User: The target is a polyketide cyclase/dehydrase from Cyanobacteriota, possibly one domain of the protein.

Target sequence: MILNFSFKFIARKEKISCQFSLYKTYRVLSNAPVDVLWEKLINLGDVSWNPLLDHTNAPQGLRAKPGLIYQAVTRLMPIPIRVFVEKVNPGEFLSLRVLAIPGLENRVTYQVESTLIGTYVSCSITLRGWLSPFLWWMIRPYASQVVRKLAQSAESAQQVS

Starting minibinder: MDEFFKKLFKIFSRELIKTQRKKGMSYEEIYEKQKKFLIEEANDEEKLELFKEVLEEVKREDQ

Reply: All structures and binding outcomes here are computed predictions, not experimental measurements.

User: What does the binder swap Phe5His do in the first trial?

Reply: It underperforms the starting design in silico. Phe5, in the binder's first helix, rests against the target's Pro133, Phe134 and Trp137, and with histidine there the complex has no reliable pose. A smaller, more polar ring is probably a poor partner for this hydrophobic patch. The start remains the working design.

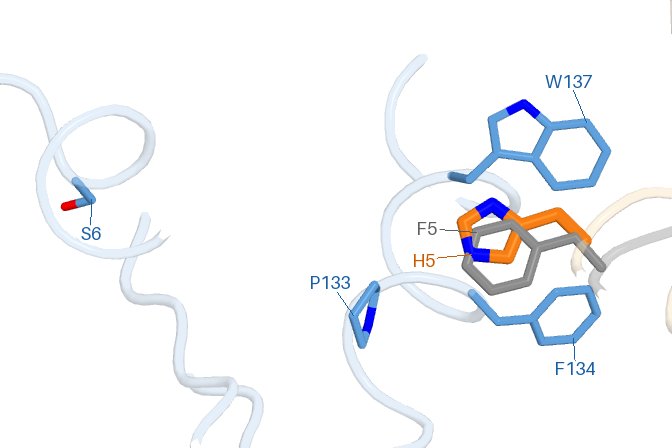
Phe5His near target Pro133, Phe134 and Trp137, with the old side chain in gray, the new one in orange and target residues in blue. Each close-up shows one of several predicted models, with close polar atoms joined by dashes; the description keeps to bonds found in a majority of the models.

User: What about Lys47Glu, in the binder's third helix?

Reply: It is predicted to destabilize the complex severely, and is dropped. Lys47 lies along the target's Trp137 and Met138 and hydrogen bonds to the Trp137 backbone. The glutamate variant cannot be placed with confidence. Lysine likely fits because its long carbon chain covers nonpolar surface while its amine can donate to a backbone carbonyl, which a carboxylate cannot do.

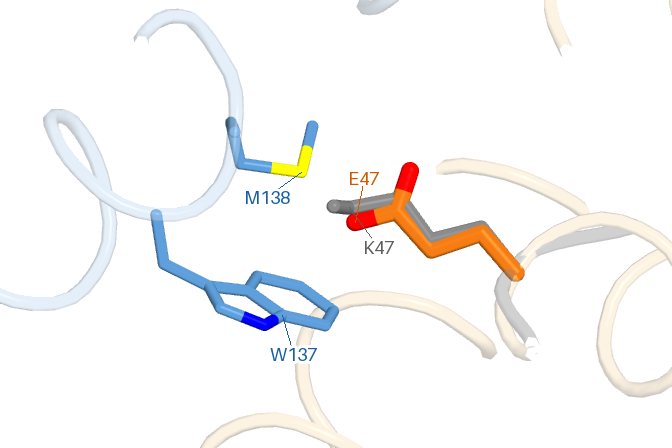
Lys47Glu laid onto the earlier design's pose, beside target Trp137 and Met138.

User: And Gln34Arg, in the second helix?

Reply: This comes out far ahead in the prediction and becomes the working design. Gln34 hydrogen bonds to the backbone of target Arg75, in a loop, while arginine reaches the backbone of both Arg75 and Leu76. The pose shifts, and binder Thr19 comes to rest on target Pro78. Arginine's length and multiple donor groups plausibly suit the loop's exposed carbonyls.

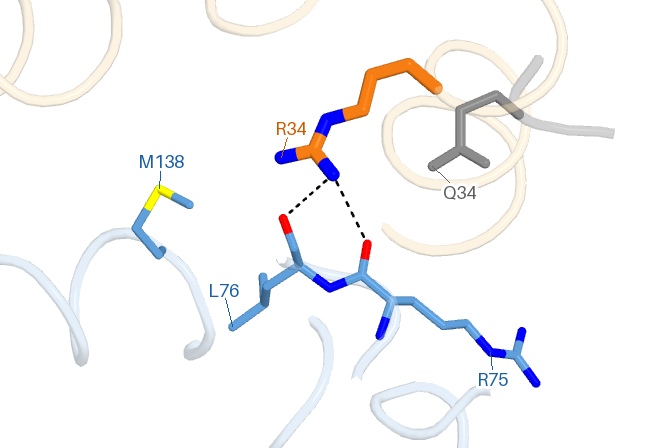
Gln34Arg with target Arg75, Leu76 and Met138.

User: How do Phe37Ser and Lys47Asp fare together?

Reply: The pair is predicted to be strongly deleterious and is not kept. Binder Phe37 nestles against the target's Arg75, Leu76 and Tyr142, and its backbone hydrogen bonds to Tyr142. Serine removes that broad ring, while aspartate lacks the reach and donor group that Lys47 offers target Trp137. No dependable pose emerges, and the blame cannot be divided between the swaps.

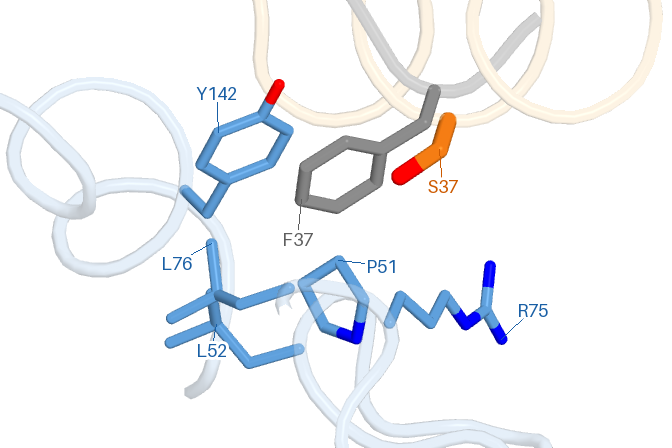
Phe37Ser laid onto the earlier design's pose, near target Arg75, Leu76 and Tyr142.

User: What happens with Thr19His?

Reply: The swap is predicted to be neutral, so threonine stays. Either residue leans on target Pro78 from the binder's first helix, which suggests that this contact is undemanding about side chain shape.

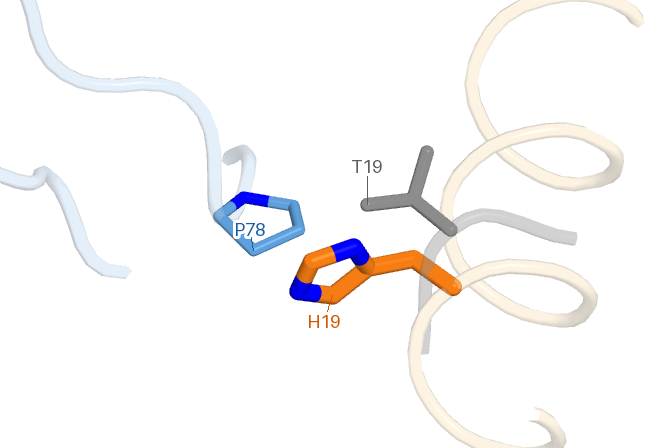
Thr19His beside target Pro78.

User: And reversing a charge with Glu15Lys?

Reply: It comes out about level in the prediction, and the working design is unchanged. Both glutamate and lysine, here in the first helix, only graze target Met77. With so little contact, the sign of the charge seems to matter little.

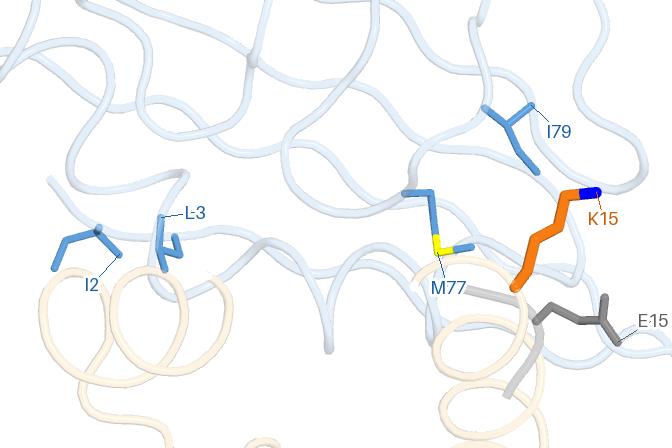
Glu15Lys near target Met77 and Ile79.

User: What comes of Ile11Tyr with Lys33His?

Reply: This trial falls behind in the prediction, and both swaps are discarded. Neither position 11 in the first helix nor position 33 in the second holds a lasting contact with the target, before or after. The contacts do not explain the loss.

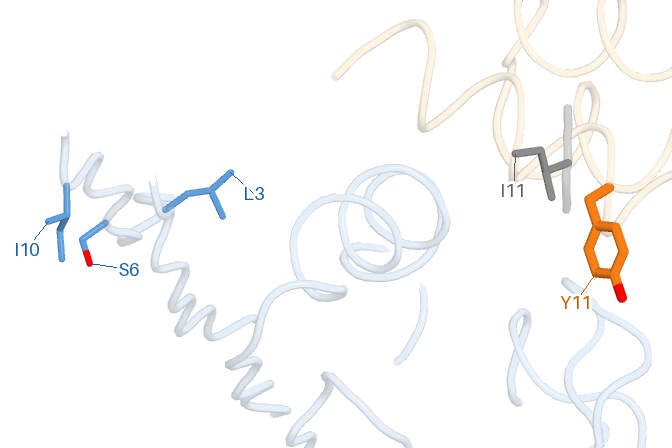
Ile11Tyr with target Leu3, Ser6 and Ile10.

User: How about Glu41Ser, in the second helix?

Reply: It underperforms by a wide margin in silico, so glutamate stays. Binder Glu41 lies against target Tyr142, forms a salt bridge with Lys149 and hydrogen bonds through its own backbone to Gln145. Serine keeps only the Tyr142 contact, and binder Phe37 loses its backbone hydrogen bond to Tyr142. A short, uncharged side chain cannot make the salt bridge, and the lost backbone bonds suggest that this stretch of helix sits less snugly.

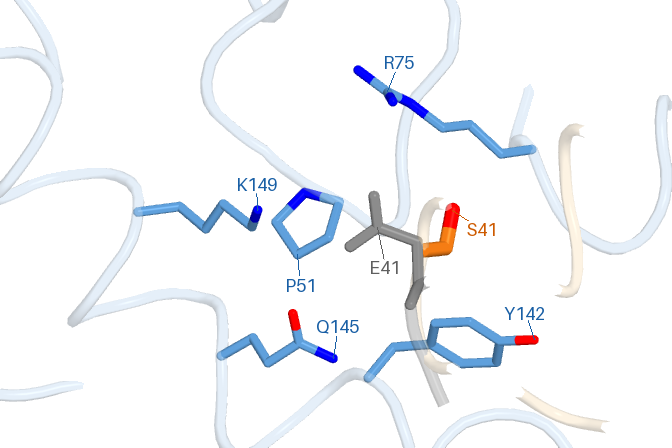
Glu41Ser with target Tyr142, Gln145 and Lys149.

User: What does Phe5Trp do?

Reply: The prediction puts it far behind the working design, and it is rejected. Tryptophan still touches the target's Pro133 and Phe134 but gives up phenylalanine's contact with Trp137. Taken with the histidine result, this suggests that the patch favors phenylalanine's size and nonpolar character over aromatic rings in general.

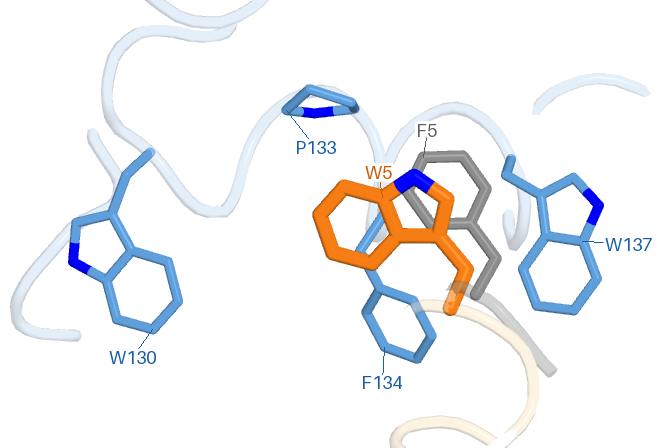
Phe5Trp with target Pro133, Phe134 and Trp137.

User: And Leu16Ala combined with Glu41Tyr?

Reply: Together they are predicted to destabilize the complex, and neither is carried forward. In the first helix, Leu16 touches the target's Met77 and Pro78, whereas alanine reaches only Pro78. Tyr41 keeps the contacts with target Tyr142 and Gln145 and adds Pro51, but has no salt bridge to Lys149. Binder Thr19 also leaves Pro78, and Phe37 loses its hydrogen bond to Tyr142. Thinner packing on the loop and the missing charge could each contribute.

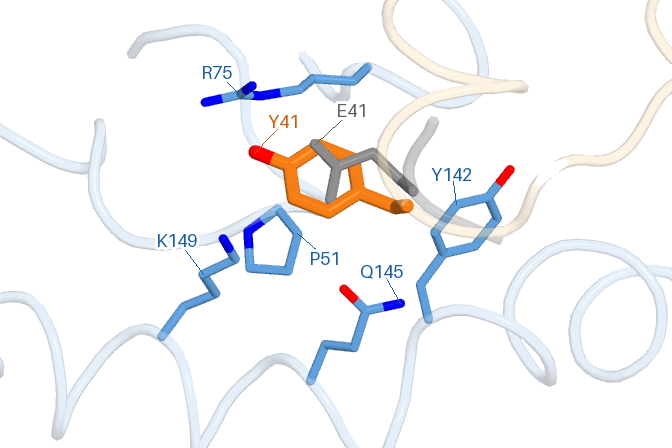
Glu41Tyr with target Pro51, Tyr142, Gln145 and Lys149.

User: What is the result for Lys47Leu?

Reply: It is predicted to be highly deleterious, and lysine is retained. Lys47 both lies against target Trp137 and bonds to its backbone, while the leucine variant finds no trustworthy pose. Leucine offers nonpolar surface but no side chain donor, so hydrophobicity alone appears insufficient here.

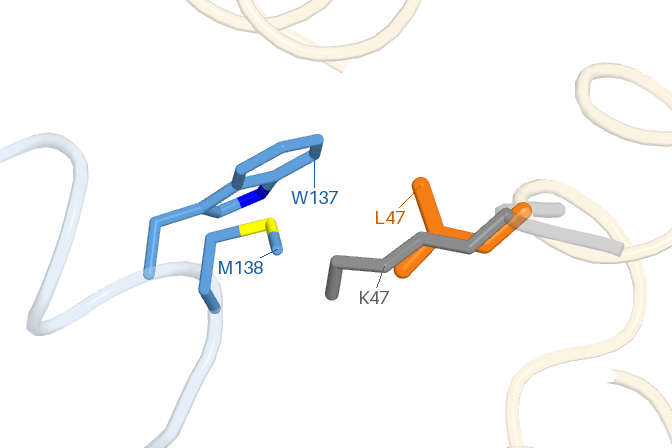
Lys47Leu laid onto the earlier design's pose, beside target Trp137 and Met138.

User: What about Glu41Phe with Lys47Arg?

Reply: The combination badly underperforms in silico and is set aside. Its pose is too uncertain to read contacts from. Phenylalanine cannot reproduce Glu41's salt bridge to target Lys149, and arginine, though still positive, brings a bulkier tip to target Trp137. Since the swaps come together, this does not show whether arginine alone could replace Lys47.

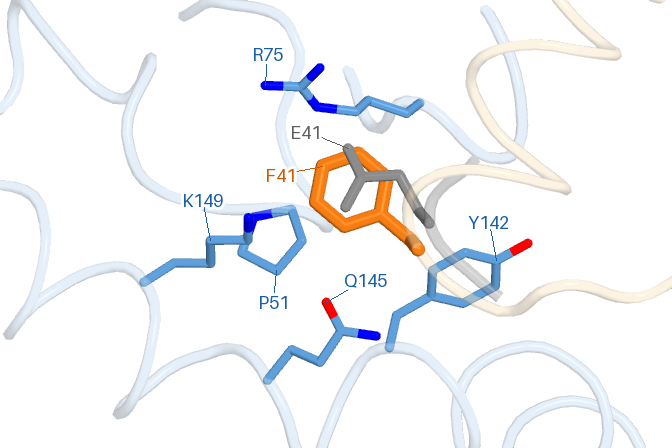
Glu41Phe with target Tyr142, Gln145 and Lys149.

User: How do Phe12Leu and Ile39Val do?

Reply: They outperform the working design in silico, and both are carried forward. In the first helix, Phe12 touches the target's Met77 and Met138, while leucine touches Met77 and Phe134. Position 39, in the second helix, has no persistent target contact with either residue. Leucine may fit better between the target's loop and helix, but neither swap is tested alone. The gain comes even though binder Glu41 loses its packing on target Tyr142 and its salt bridge to Lys149, so that particular bridge seems dispensable.

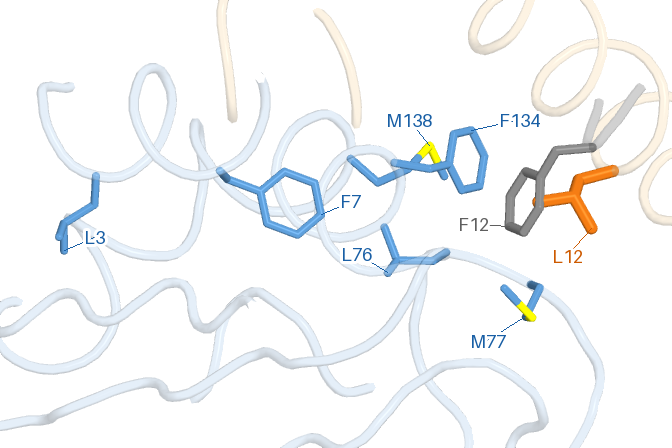
Phe12Leu with target Met77, Phe134 and Met138.

User: What does Phe5His do in this working design?

Reply: It comes out far behind in the prediction and is dropped. Phe5 still covers the target's Pro133, Phe134 and Trp137, and histidine again leaves the binder without a convincing placement. The swaps adopted since the start do not appear to ease the need for a nonpolar ring here.

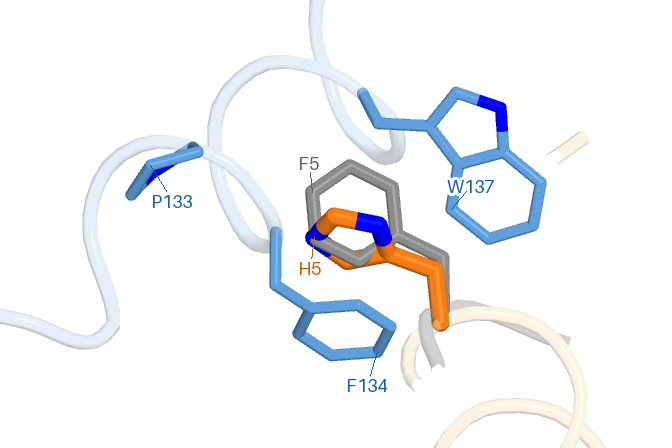
Phe5His laid onto the earlier design's pose, near target Pro133, Phe134 and Trp137.

User: And Phe5His together with Thr19His?

Reply: This is predicted to destabilize the complex greatly, so the working design stands. With no reliable pose, neither Phe5's contacts on the target's hydrophobic patch nor Thr19's on Pro78 have a clear counterpart. Thr19His was neutral in an earlier design and Phe5His is damaging alone, making position 5 the likelier cause.

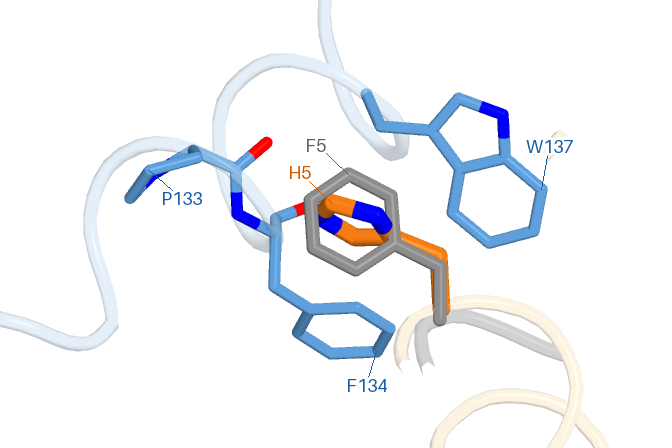
Phe5His from the paired swap, laid onto the earlier design's pose near target Pro133, Phe134 and Trp137.

User: What about Phe5His with Ala42Gly?

Reply: The pair trails by a long way in the prediction, has no settled pose and is not adopted. Ala42, in the second helix, tucks its methyl group against the target's Pro141 and Tyr142. Glycine removes that group and tends to loosen helices, but Phe5His alone already costs the pose, so glycine's own effect is unknown.

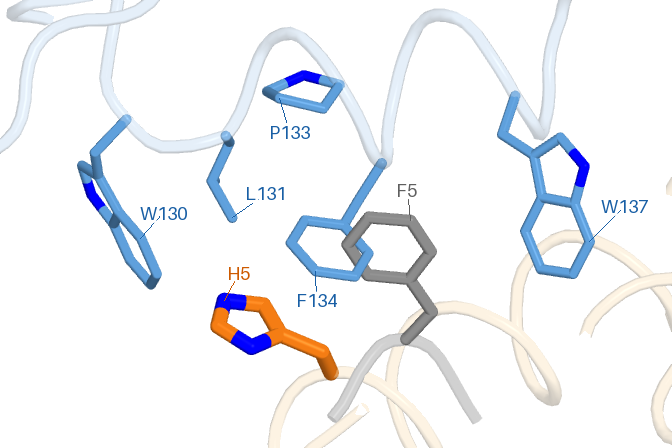
Phe5His from the trial with Ala42Gly, near target Pro133, Phe134 and Trp137.

User: Which design is best overall?

Reply: The one carrying Gln34Arg, Phe12Leu and Ile39Val, which far outperforms the start in silico and has a confidently predicted interface.

Its sequence is: MDEFFKKLFKILSRELIKTQRKKGMSYEEIYEKRKKFLVEEANDEEKLELFKEVLEEVKREDQ

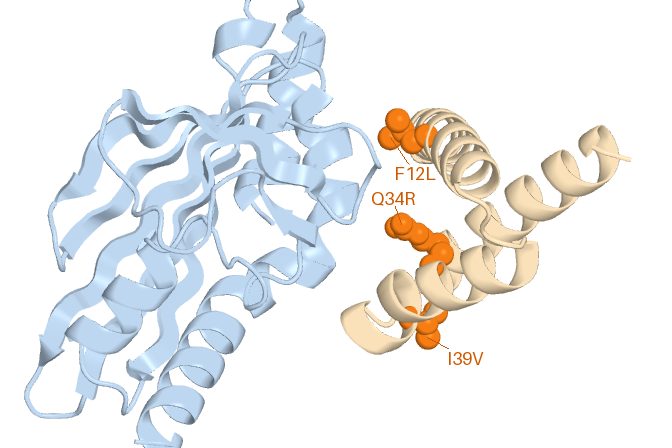
The final complex, with the target in pale blue, the binder in pale orange and side chains that differ from the start as orange spheres.

User: What does this target want from a binder?

Reply: The predictions favor hydrophobic side chains on the binder's first helix to cover the target's helical patch. Phe5 meets Pro133, Phe134 and Trp137, supported by Leu8 on Phe134 and Phe9 on Trp137 and Met138, though those two are never varied. Leu12 spans Met77 and Phe134. From the third helix, Lys47 adds a long chain against Trp137 and Met138 and a donor for the Trp137 backbone.

At the target's loop, they favor a long hydrogen bond donor, with binder Arg34 bonding to the Arg75 backbone. Binder Phe37 lays its ring against Arg75, Leu76 and Tyr142, and the small Ala42 sits against Pro141 and Tyr142, although neither is varied alone. Glutamate is preferred at position 41, which in the final model forms a salt bridge with target Arg75 and a backbone hydrogen bond to Gln145.

The predictions argue against histidine or tryptophan at binder position 5, serine at 41, and glutamate or leucine at 47. Aromatic residues at 41 also fare poorly, though they appear only in paired swaps. Positions 15 and 19 look more forgiving, accepting lysine and histidine respectively with little predicted change.